Engineer: What is the target, and where is its site?

Analyst: It is HmoA, a heme-degrading monooxygenase from Actinomycetes. The site is a largely hydrophobic helical surface beside a strand.

Engineer: The target sequence is: MITLVNKVTVTGDLAEFERAHSAVAEFMRVQPGARRFQLLRSAEDPTVFVEVAEWESRDHHARALAAPGFYERAGVMRSLAEFERAMYDVVRTEEPSSGA

The starting nanobody, our first baseline, is: QVQLVESGGGLVQAGGSLRLSCAASGNVANYISMGWYRQTPGSQRELVATIFRWTTSTAGNTNYVDSVKGRFTISGDNAKNTVYLQMSSLKPEDTAVYYCNLRLDNPKLFPPDLYWGQGTQVTVSS

Analyst: Numbering runs sequentially along each chain. All structures and binding effects here are computed, and none has been tested experimentally.

Engineer: Binder R103, in CDR3, rests against target A66 and Y71. Does R103V change its hold?

Analyst: Yes, it is predicted to lose hold. Valine only grazes Y71, probably being too short to cover this surface.

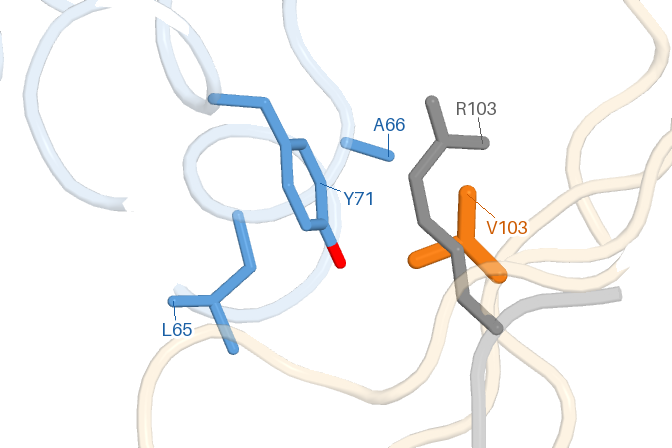
R103V near target L65, A66 and Y71, with the old side chain gray, the new orange and target residues blue. Throughout, dashed lines are the polar contacts of just the one model drawn; the description keeps to bonds found in a majority of the models.

Engineer: Binder P111 nestles among target F70, Y71, A74 and G75, its backbone hydrogen-bonding to R78. Is the P111F mutant stronger or weaker?

Analyst: Far weaker in the predictions, with no reliable placement. Proline's compact ring likely fits the helix and shapes the loop as phenylalanine cannot.

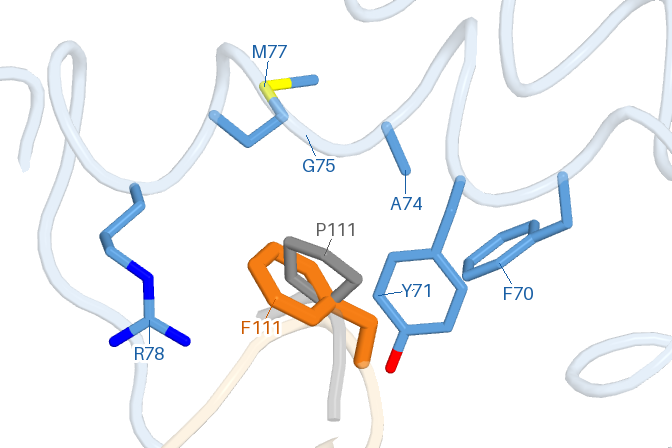
P111F near target F70, Y71, A74 and G75.

Engineer: Binder L109 touches target R78 and R85, while P112 meets L65, F70 and Y71. Are L109P and P112F tolerated together?

Analyst: No, predicted affinity drops sharply. The binder shifts: P109 makes a backbone bond with target F83, and F112 reaches A74 and F83, but binder F110 leaves target V24. Together they may distort the loop.

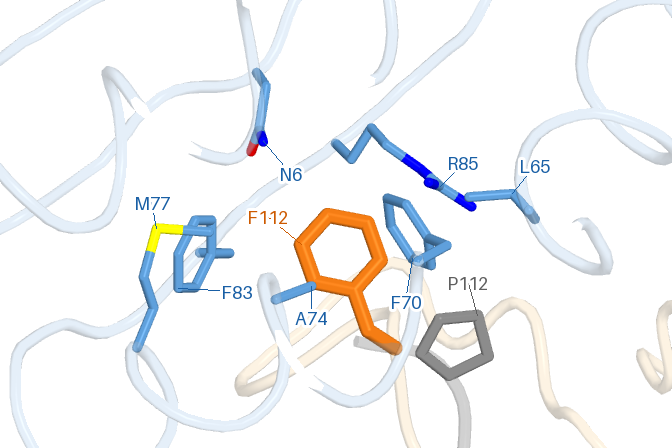
P112F near target L65, F70, A74 and F83.

Engineer: Binder W54, in CDR2, leans on target R58 and A62. With W54T, gain, loss or no real change?

Analyst: A predicted gain, making this the baseline. Threonine hydrogen-bonds to target D59, so a small polar group may suit this charged edge better than a bulky ring.

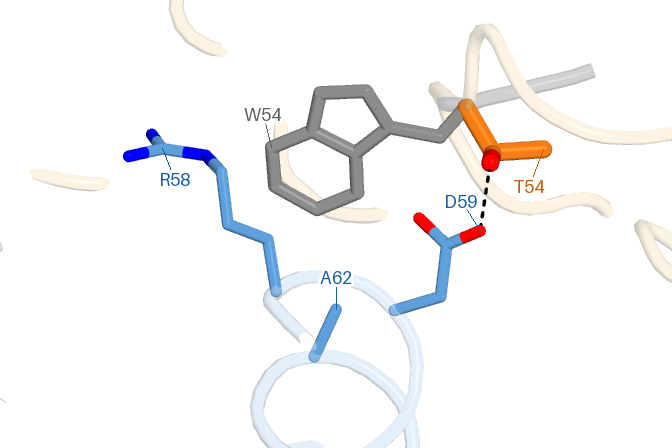
W54T near target R58, D59 and A62.

Engineer: Binder D113 forms a salt bridge with target R78, and L114 lies against Y71. What would you expect from D113Y with L114F?

Analyst: Expect much weaker binding, with no dependable pose. Losing the charge pair or crowding in aromatic rings could be responsible.

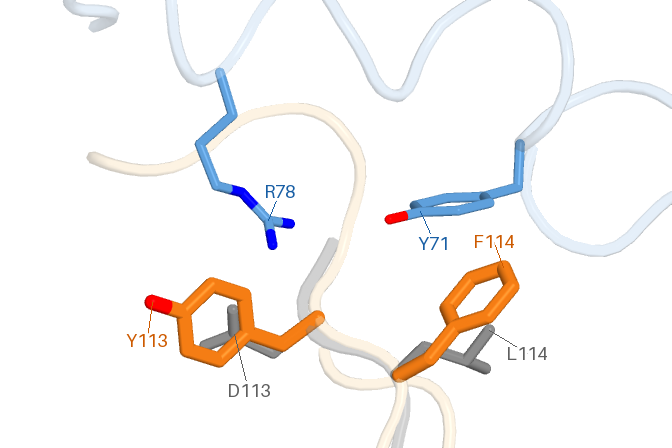
D113Y and L114F near target Y71 and R78.

Engineer: Binder F110 sits among target V24, F70, A74, M77 and F83. Is F110N favourable, paired with L114F at the Y71 contact?

Analyst: No, strongly unfavourable in the model. N110 keeps only F83, and F114 leaves Y71 to brush R78. Asparagine probably fills the greasy pocket poorly, though either substitution could hurt.

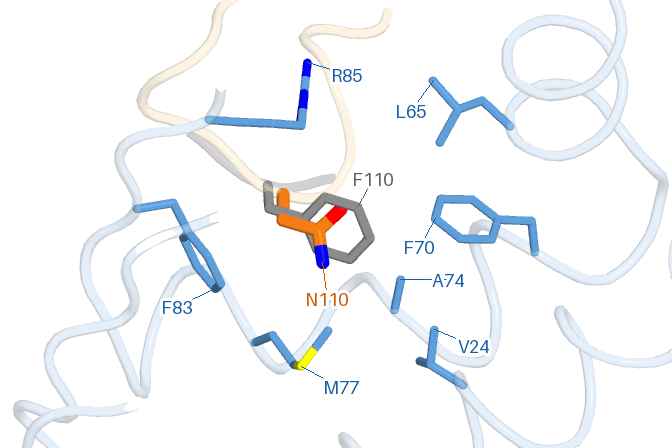
F110N near target V24, F70, M77 and F83.

Engineer: Binder F110 occupies that pocket, and P112 touches target L65 and F70. Does F110G with P112G alter the grip?

Analyst: Yes, the predicted grip is far poorer, and no convincing pose emerges. Glycines likely empty the pocket and loosen the loop.

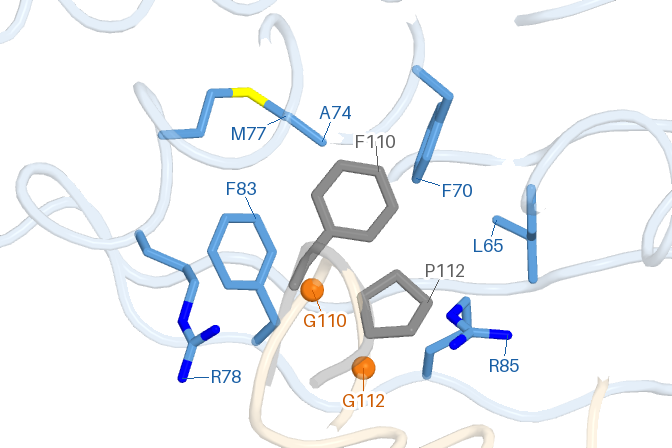
F110G and P112G near target L65, F70, M77 and F83.

Engineer: Binder T56 skims target D59, binder T58 has no lasting contact, and R103 touches target A66. Is T56I, T58G and R103I stronger or weaker?

Analyst: Computed binding is about on par, so the baseline stays. I56 meets target D59, H60 and R63, and I103 keeps A66. Lost contacts, including backbone bonds to target R85, may offset the additions.

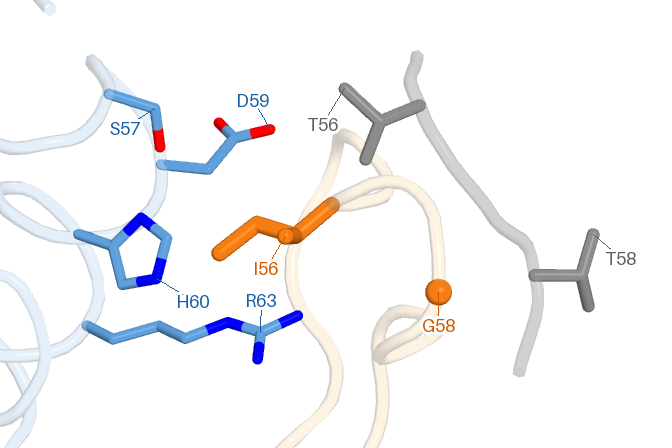
T56I and T58G near target D59, H60 and R63, with the old binder laid onto the new pose.

Engineer: Binder I32, in CDR1, touches target A62, and T56 skims D59. Are I32A and T56S tolerated?

Analyst: Yes, with predicted affinity about unchanged, and the baseline stays. Neither new residue holds a contact. The binder shifts, and its framework residues Y37 and L47 meet target A66 and R63, perhaps compensating.

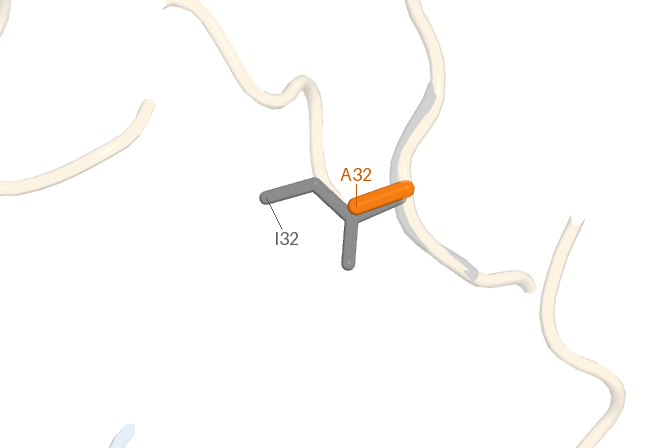
I32A, with the old binder laid onto the new pose and no target residue close enough to draw.

Engineer: Binder F52, in CDR2, covers target A62, R63 and A66. Gain or loss with F52L?

Analyst: A predicted loss. Leucine trades A66 for D59, which may be a poor exchange in this baseline.

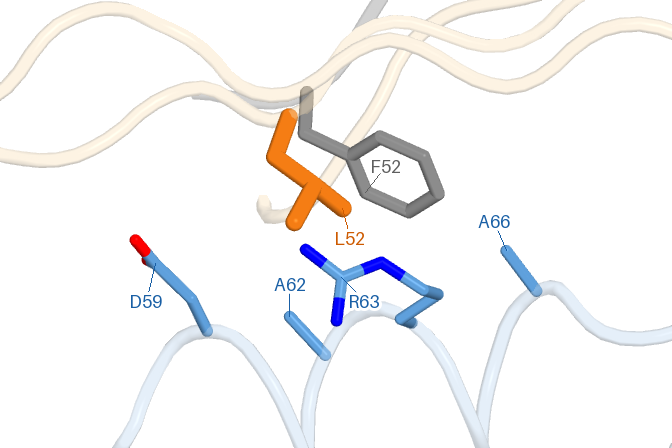
F52L near target D59, A62, R63 and A66.

Engineer: Binder R103 touches target A66, K108 grazes F83, and D113 pairs with R78. What would you expect from R103I, K108R and D113N?

Analyst: Expect stronger binding, and all three enter the baseline. I103 covers target A66 and Y71, R108 forms a salt bridge with E84, and N113 hydrogen-bonds to R78. These plausibly outweigh lost backbone bonds to R85, but no single substitution can claim the credit.

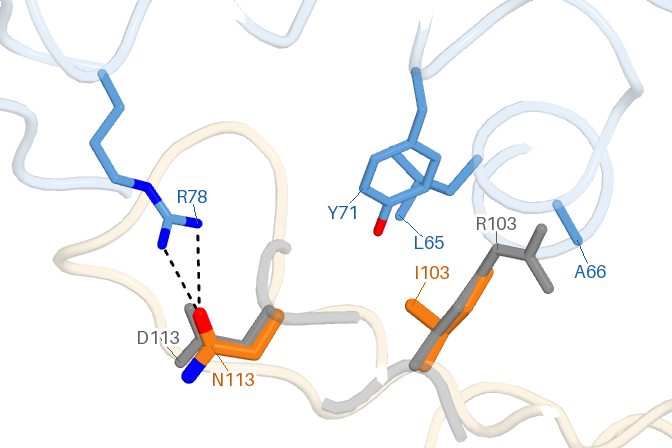
R103I and D113N near target A66, Y71 and R78.

Engineer: Binder T54 now only brushes target D59, binder A59 has no steady partner, and P107 lies against target R85, bonded backbone to backbone. Is T54N, A59K and P107E favourable?

Analyst: No, it is predicted to be very unfavourable. E107 keeps the R85 contacts, while N54 and K59 hold none. The contacts don't explain so large a drop, though losing proline's stiffness might.

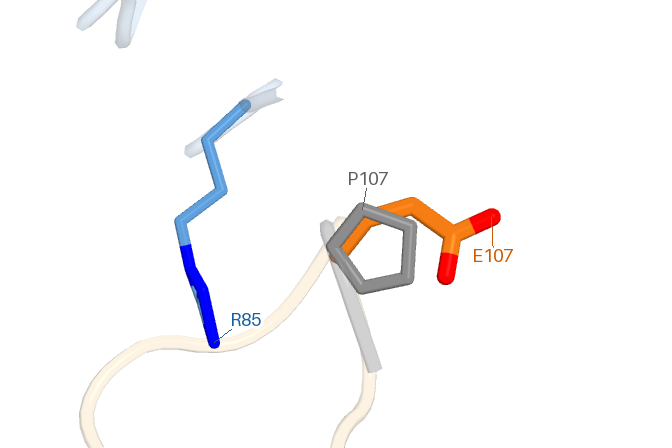
P107E near target R85.

Engineer: Binder R108 pairs with target E84, and P111 fits against the helix around Y71. Does R108H with P111I hold differently?

Analyst: Yes, far more weakly in the model, with no trustworthy pose. Histidine probably gives up the salt bridge, and, as with P111F, a larger residue may not fit where proline does.

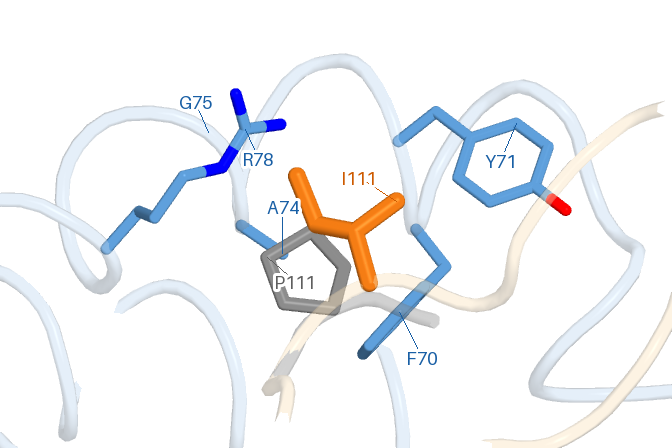
P111I near target F70, Y71, A74 and G75.

Engineer: Binder F52 still covers target A62, R63 and A66, and N106 grazes R85. Is F52L with N106D stronger or weaker?

Analyst: Stronger, the predictions say, and both join the baseline. L52 again trades A66 for D59, D106 only grazes R85, and the salt bridge to target E84 disappears, so the contacts don't explain it. Since F52L alone was predicted weaker earlier, the gain may come from aspartate's charge near R85 or from the changed baseline.

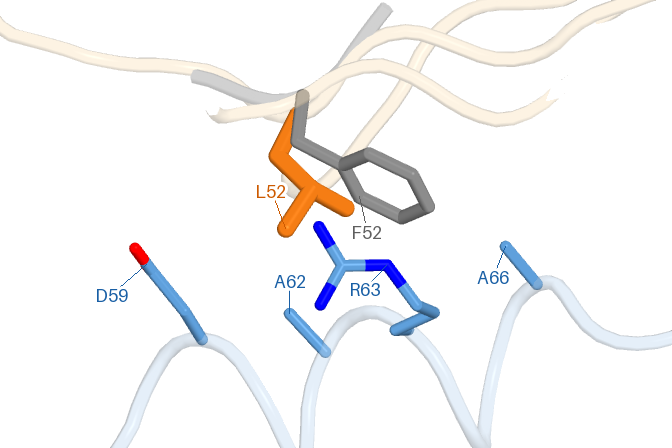
F52L near target D59, A62, R63 and A66.

Engineer: Binder L114 lies against target Y71. Is L114F tolerated alone?

Analyst: No, predicted affinity falls steeply. F114 finds no stable contact, and binder I103 also loses Y71. The ring seems to disrupt their shared packing, which may have hurt both earlier L114F mutants too.

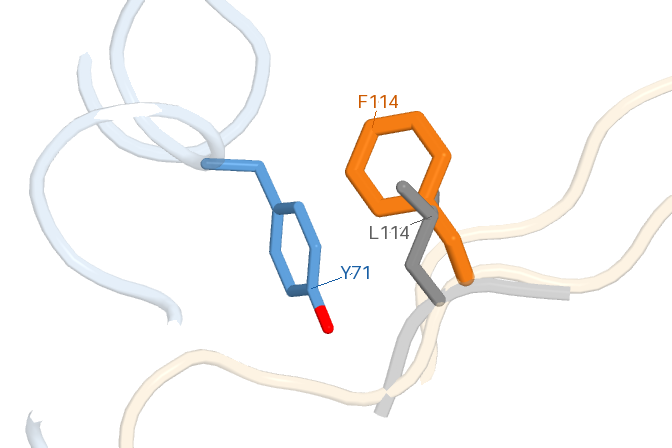
L114F near target Y71.

Engineer: Binder S33 brushes target A66, F110 fills the pocket, and N113 bonds to R78. Gain or loss with S33D, F110E and N113R?

Analyst: A large predicted loss, without a credible pose. Burying glutamate among hydrophobic residues is likely costly, and arginine could repel target R78.

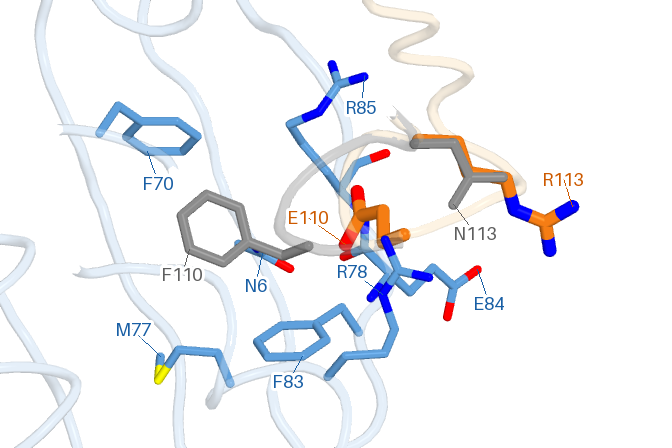
F110E and N113R near target F70, M77, R78 and F83, with the mutant laid onto the earlier pose.

Engineer: Which design is best overall?

Analyst: The one carrying F52L, W54T, R103I, N106D, K108R and D113N. It has a confidently modelled interface and is predicted to bind far better than the start.

Its sequence is: QVQLVESGGGLVQAGGSLRLSCAASGNVANYISMGWYRQTPGSQRELVATILRTTTSTAGNTNYVDSVKGRFTISGDNAKNTVYLQMSSLKPEDTAVYYCNLILDDPRLFPPNLYWGQGTQVTVSS

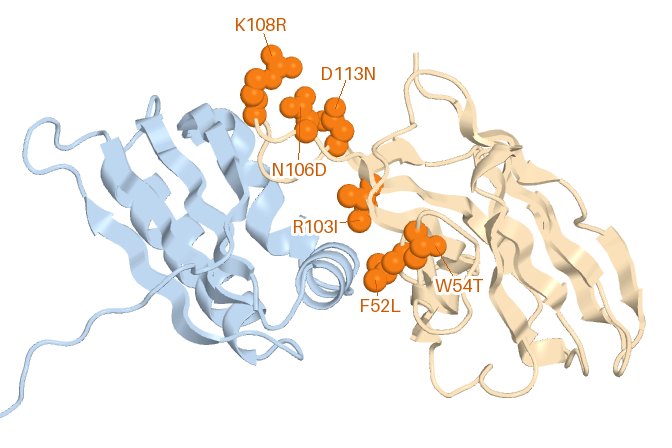
The whole final complex, with the target pale blue, the binder pale orange and side chains that differ from the start as orange spheres.

Engineer: What does this target want from a binder?

Analyst: The predictions favor a CDR3 that carries the interface, with F110 in the hydrophobic pocket, compact prolines at 111 and 112 against the helices, and aliphatic I103 and L114 on target Y71. Along the strand, binder D105 and P107 meet target R85, while an acidic or neutral polar residue at 113 suits target R78. In CDR2, they favor threonine over tryptophan at 54.

They disfavor phenylalanine at 111 or 114 and valine at 103. Mutants that replace F110, P107 or P112 also fare poorly in the models, though always with other substitutions present.